Fitting a small helical binder to NTF2-related export protein

The surface this binder covers on NTF2-related export protein is made mostly of strands and loops, with greasy side chains lying among charged ones. The binder is a 63-residue helical miniprotein. Every structure and binding change described here is a computer prediction, not an observation.

The target: MSGVCARNTDPGPRADTSPNKILSTEQFIEFYYQQFDTDRKALSALYREQSMLTFESTSALGVDAIVAKLTSLPFEKVKHQVSTLDAQPSMVEGGVVILVTGQLLVDEEQRPMNYTQAFQLARDQASGQYFVFNDVFKLVYG

The starting binder: MSLVEEFYEAMRRGDPSRWVDALDRLAETKSREELERIVEEAKKYRGGDHLRRARIRVKILAQ

At the start, the binder's second helix rests Pro16, Trp19 and Val20 against target Tyr141. Its fourth helix supplies the other contacts, including salt bridges from Asp49, Arg52 and Arg57. Each mutant is made from the best design so far, and mutations are always in the binder.

What aspartate 24 to tyrosine, arginine 53 to glutamine and leucine 61 to glutamate do together is reduce predicted binding. Only Arg53 has a steady contact beforehand, with target Tyr141. The mutant cannot be placed reliably on the target, so the cause is unclear.

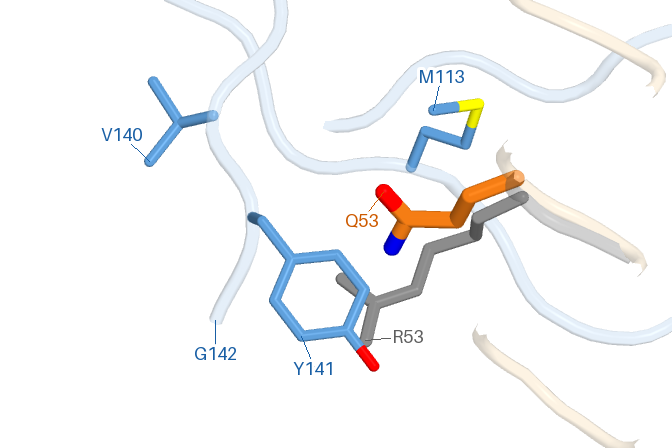
Arginine 53 to glutamine near target Met113 and Tyr141, with the old side chain gray, the new one orange and the target's residues blue. Here and below, any dashes link polar atoms that lie close in one sampled model; only those that persist from model to model count as bonds in the text.

Glutamate 28 to lysine with leucine 61 to glutamate is predicted to underperform the starting design. Neither original residue holds the target steadily and the new placement is uncertain, so contacts offer no explanation.

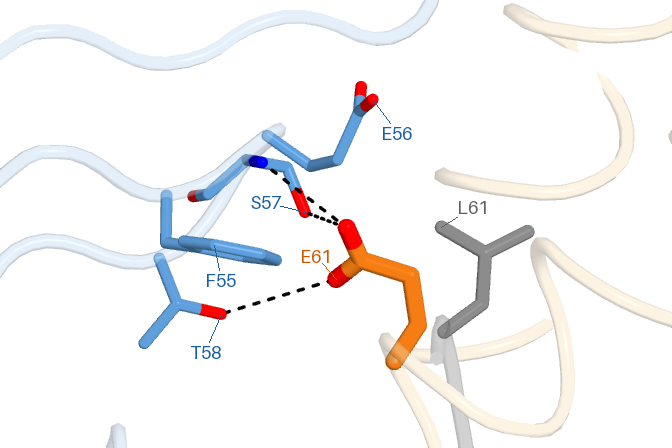
Leucine 61 to glutamate beside target Glu56 and Ser57.

Arginine 52 to alanine plus arginine 53 to tyrosine is expected to weaken the complex. Alanine cannot keep Arg52's salt bridge to target Glu109 or its hydrogen bond to the backbone of Arg111. That may matter, but no dependable pose emerges to show it.

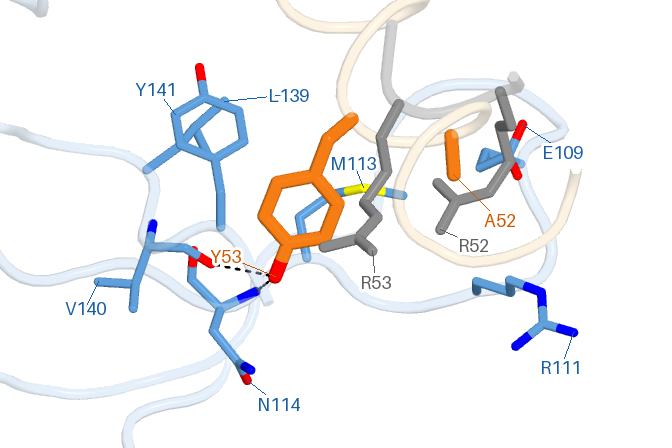
Arginine 52 to alanine and arginine 53 to tyrosine near target Glu109, Arg111 and Tyr141.

According to the prediction, the mutant with aspartate 49 to glutamine and arginine 57 to histidine binds worse. The original residues pair with target Arg111 and Glu56 respectively. The pose is unresolved, but two largely neutral replacements would give up both salt bridges.

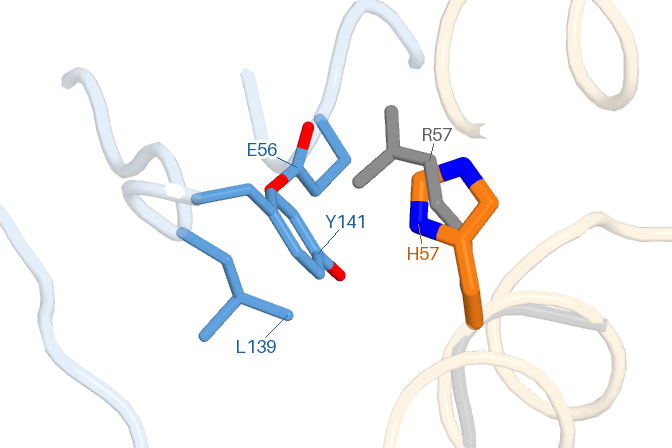
Arginine 57 to histidine, overlaid on the earlier pose, by target Glu56 and Tyr141.

Changing proline 16 to glycine and aspartate 49 to isoleucine makes the modelled binding worse. Glycine has no ring to lay against target Tyr141, and isoleucine has no charge for Arg111. With the placement in doubt, either could be responsible.

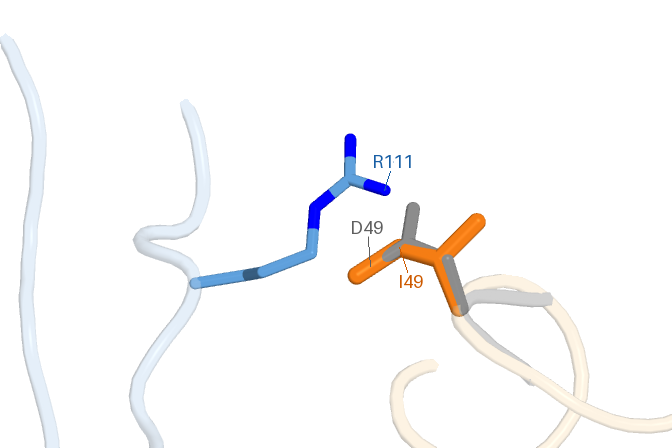
Aspartate 49 to isoleucine, overlaid on the earlier pose, by target Arg111.

What proline 16 to lysine and isoleucine 56 to lysine do is lower predicted binding. The original residues sit against target Tyr141 and Met113. No clear pose results, though charges plausibly suit these greasy contacts poorly.

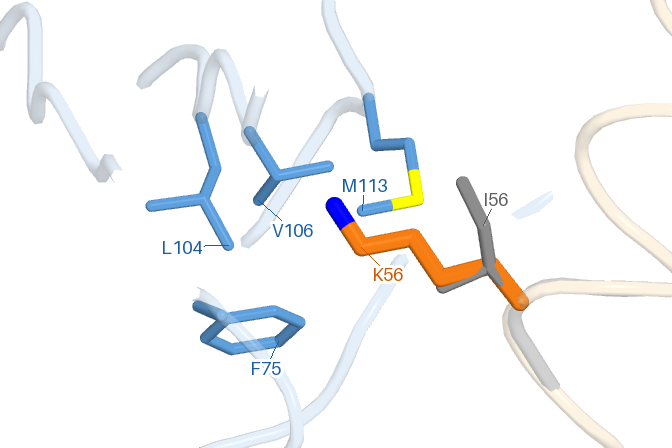
Isoleucine 56 to lysine, overlaid on the earlier pose, near target Val106 and Met113.

Serine 17 to phenylalanine with arginine 52 to asparagine falls behind the starting design in the calculation. Ser17 has no steady contact to lose, while asparagine is shorter than Arg52 and may miss target Glu109 and Arg111. Where the mutant sits is uncertain.

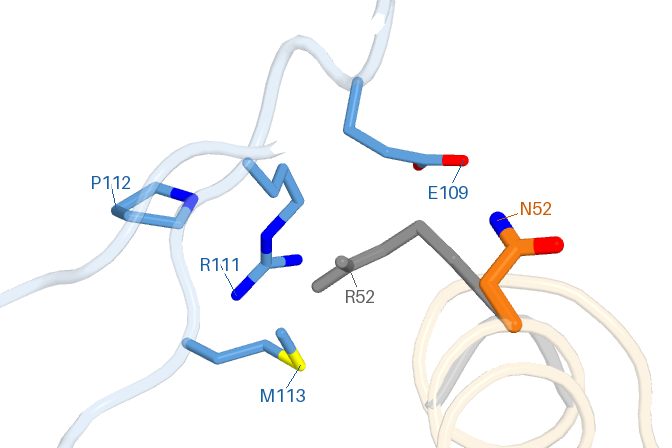
Arginine 52 to asparagine, overlaid on the earlier pose, near target Glu109 and Arg111.

Arginine 13 to lysine plus arginine 53 to serine is expected to loosen the complex. Arg13 makes no lasting contact, and serine may be too short to take Arg53's place against target Tyr141, though there is no trustworthy pose to check.

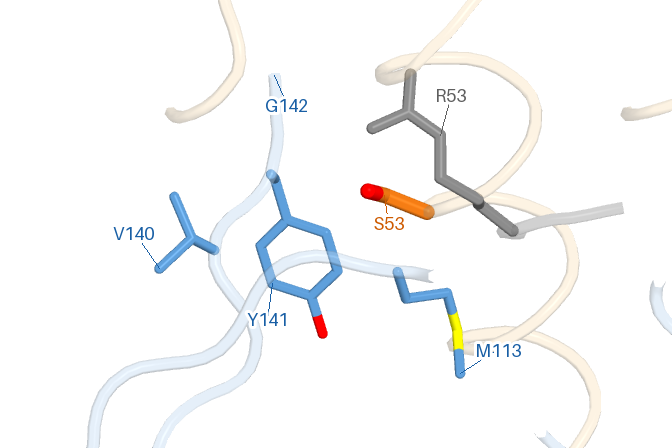
Arginine 53 to serine near target Met113 and Tyr141.

By the prediction, the mutant carrying proline 16 to serine and arginine 57 to leucine binds less well. Both original residues touch target Tyr141, and leucine cannot keep the salt bridge to Glu56. The binder finds no settled position, and the two effects cannot be separated.

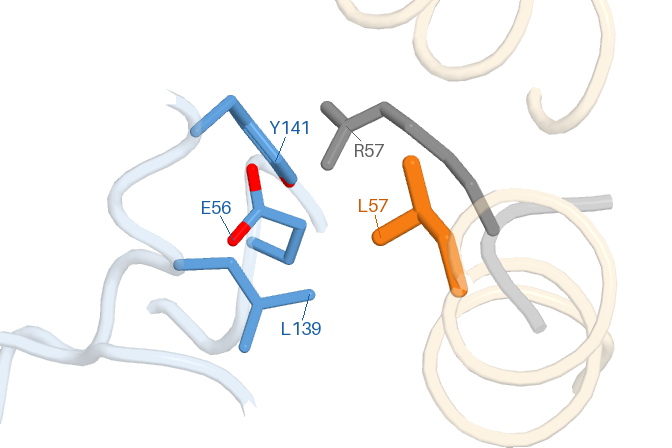
Arginine 57 to leucine beside target Glu56, Leu139 and Tyr141.

Valine 20 to phenylalanine and isoleucine 56 to tyrosine make the computed binding worse. Large rings replace compact side chains that meet target Tyr141 and Met113. Crowding is possible, but the pose is too uncertain to tell.

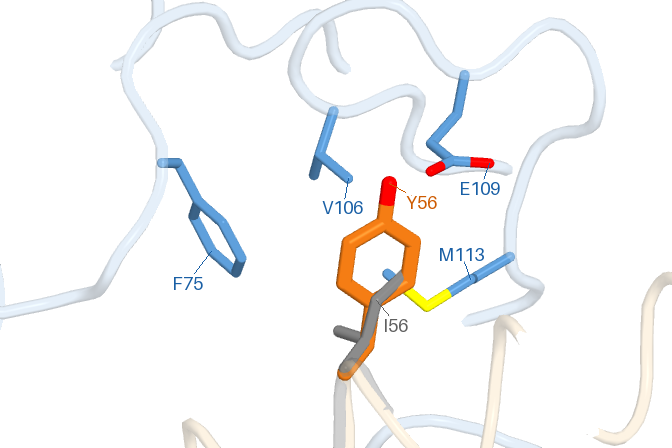
Isoleucine 56 to tyrosine, overlaid on the earlier pose, near target Phe75, Val106 and Met113.

What arginine 53 to glutamine and arginine 57 to leucine do is boost predicted binding. Gln53 keeps the contact with target Tyr141, adds Met113 and hydrogen bonds to the backbone of Gly142. Leu57 gives up a salt bridge and a hydrogen bond but still lies against target Glu56 and Tyr141. Nearby, binder Lys59 reaches target Phe75, and the backbone of binder Ile60 bonds to target Lys69. Shedding two long, charged side chains may let the helix seat more closely. Each mutation has already appeared in a losing mutant, so its partners evidently matter. This pair is carried forward.

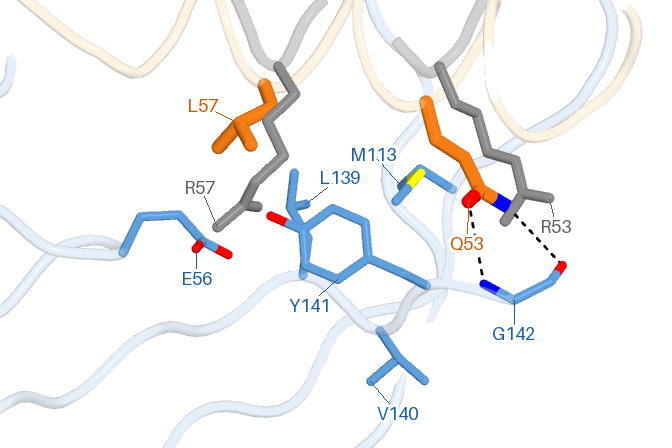
Arginine 53 to glutamine and arginine 57 to leucine against target Glu56, Met113, Tyr141 and Gly142.

Glutamine 53 to arginine with leucine 57 to lysine is predicted to underperform the new best design. Long, positive side chains return to the two positions flanking target Tyr141 and the pose becomes unreliable, which fits the idea that they hinder seating.

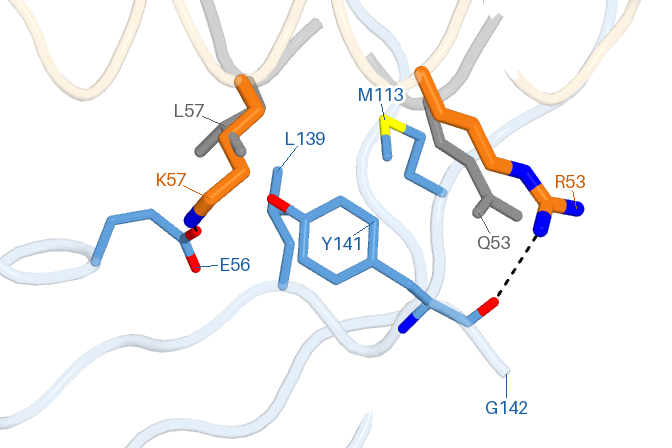
Glutamine 53 to arginine and leucine 57 to lysine near target Glu56 and Tyr141.

Histidine 50 to leucine plus glutamine 53 to glutamate is expected to leave the complex about as strong as before. Leu50 loses only a glancing touch on target Gly142. Glu53 keeps glutamine's contacts, including the backbone hydrogen bond, suggesting that their shared shape and polar tip are what count. Neither mutation is kept.

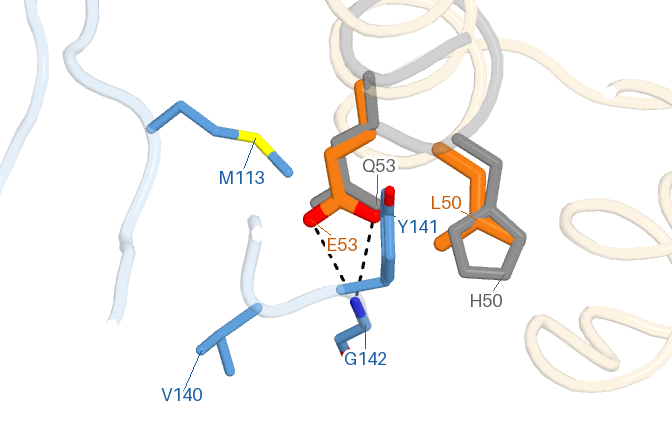
Histidine 50 to leucine and glutamine 53 to glutamate near target Met113, Tyr141 and Gly142.

According to the prediction, the mutant with aspartate 24 to tyrosine and arginine 52 to methionine binds better. Asp24 has by now a hydrogen bond to target Ser57, whereas Tyr24 leans on Ser57 and Glu56 and bonds to the latter's side chain and backbone. Met52 trades arginine's backbone hydrogen bonds for packing across target Glu109, Arg111 and Met113. It probably helps that methionine stays long while removing a positive charge next to Arg111, though the credit cannot be divided. Binder Arg55 also gains a salt bridge to target Glu109, and binder Ile56 reaches Val106 and Leu139 on the target. Both mutations stay.

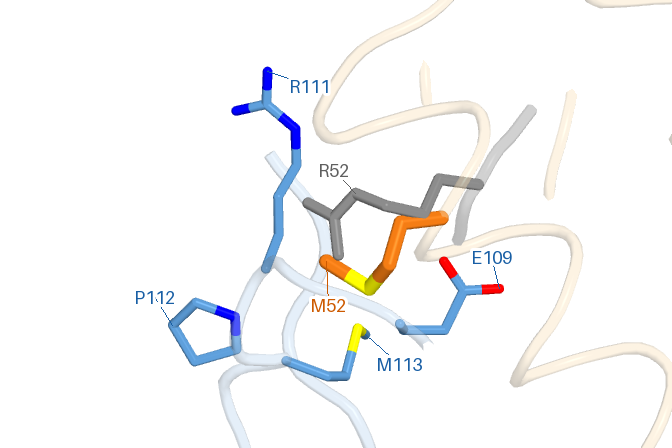
Arginine 52 to methionine against target Glu109, Arg111 and Met113.

Aspartate 49 to histidine, glutamine 53 to leucine and isoleucine 60 to methionine make the modelled binding far worse. The first two remove the groups that bond to target Arg111 and Gly142. The third reshapes a side chain nestled among target Phe55, Leu73, Phe75 and Leu139. Without a credible pose, any of them could be the cause.

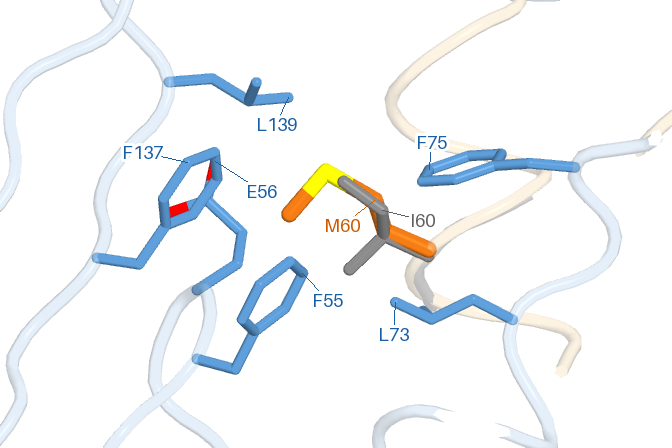
Isoleucine 60 to methionine, overlaid on the earlier pose, among target Phe55, Leu73, Phe75 and Leu139.

What arginine 55 to glutamate and leucine 57 to glutamine do is cut predicted binding sharply. The placement is unclear, but the first would turn a salt bridge with target Glu109 into repulsion, and the second puts a polar group where leucine meets Leu139 and Tyr141.

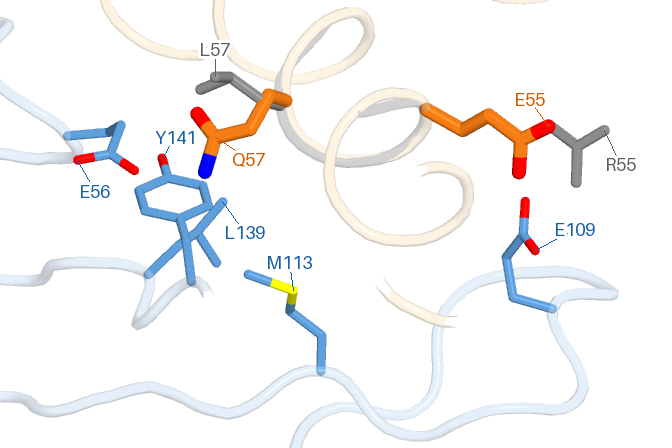
Arginine 55 to glutamate and leucine 57 to glutamine, overlaid on the earlier pose, near target Glu109, Leu139 and Tyr141.

Histidine 50 to proline, arginine 55 to lysine and isoleucine 60 to alanine fall far behind the best design so far in the calculation. Lysine keeps the charge that pairs with target Glu109, but proline can disrupt a helix and alanine would leave Ile60's greasy pocket mostly empty. No firm pose tests these guesses.

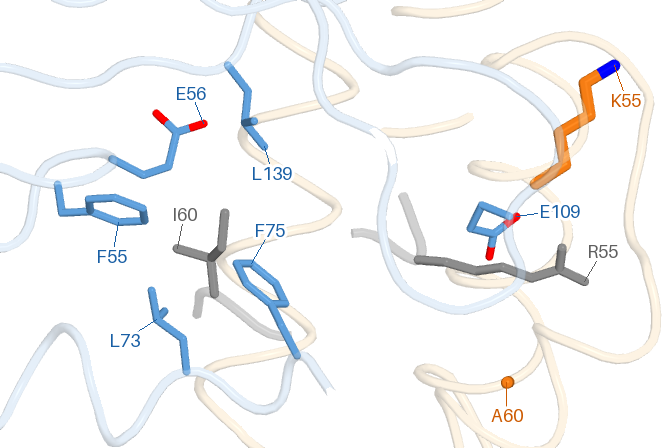
Arginine 55 to lysine and isoleucine 60 to alanine, overlaid on the earlier pose, near target Phe55, Phe75 and Glu109.

Valine 20 to methionine, tyrosine 24 to arginine and histidine 50 to asparagine are expected to weaken the complex greatly. Met20 spreads from target Tyr141 onto Leu139 and Val140. Arg24 gains a salt bridge to target Glu56 but leaves Ser57 and sits near the like charge of Lys138. Asn50 makes no steady contact. Meanwhile binder Trp19 loses target Tyr141, Met52 loses target Met113, and Gln53 loses its bond to target Gly142, so the new contacts seem to come at the expense of the established fit.

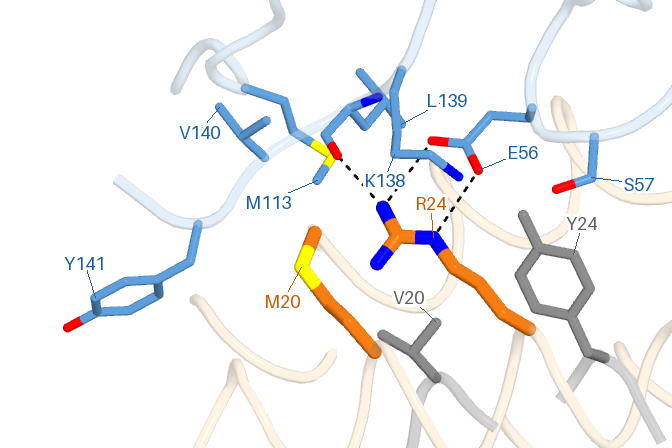
Valine 20 to methionine and tyrosine 24 to arginine near target Glu56, Lys138 and Tyr141.

By the prediction, the mutant with glutamate 28 to lysine, arginine 46 to glycine and leucine 61 to glutamate binds better. Positions 28 and 46 have no steady target contact before or after. Unlike leucine, Glu61 hydrogen bonds to the side chain and backbone of target Ser57, which may outweigh its closeness to negative Glu56. Binder Pro16 regains target Tyr141, while Tyr24 loses a backbone bond and Ile56 loses a contact. The mutations at 28 and 61 fared worse on the starting design, so they may need the remodelled interface or Gly46. All three are kept.

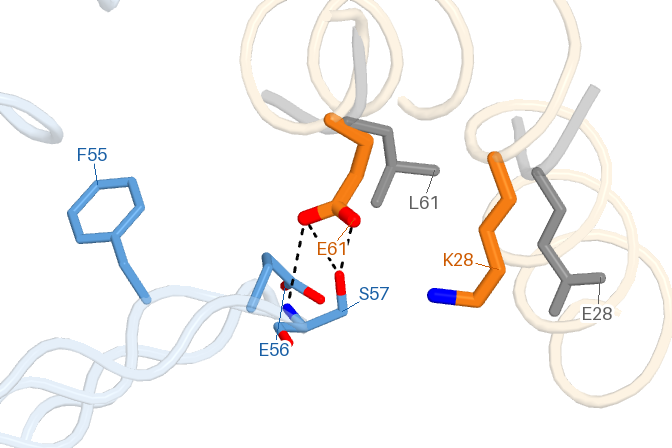
Glutamate 28 to lysine and leucine 61 to glutamate, with target Phe55, Glu56 and Ser57.

This last mutant is the best overall, predicted to bind far better than the start, with a confidently modelled interface: MSLVEEFYEAMRRGDPSRWVDALYRLAKTKSREELERIVEEAKKYGGGDHLMQARILVKIEAQ

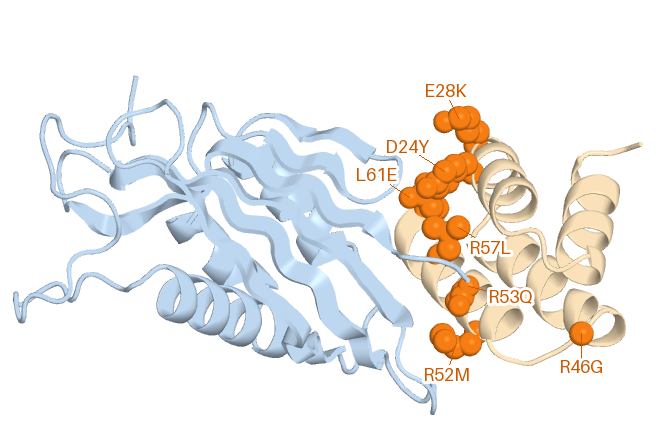
The final complex, with the target pale blue, the binder pale orange and the changed side chains as orange spheres.

The predictions favor a greasy core on the binder's fourth helix: Ile60 among target Phe55, Leu73, Phe75 and Leu139, Ile56 against Val106 and Met113, Leu57 against Leu139 and Tyr141, and a long, neutral Met52 alongside Arg111. Binder Pro16, Trp19 and Val20 add further cover for target Tyr141.

Around that core, they favor glutamine or glutamate at binder position 53 to reach the target's Gly142 backbone, and hydrogen bonding from Tyr24 and Glu61 around target Glu56 and Ser57. Binder Asp49, Arg55 and Lys59 supply opposite charges for target Arg111, Glu109 and Asp107. They disfavor long positive side chains at 53 and 57 together, and mutants that replace Pro16, Val20, Asp49, Ile56 or Ile60. Since every mutation came with others, these preferences are best read as applying to combinations.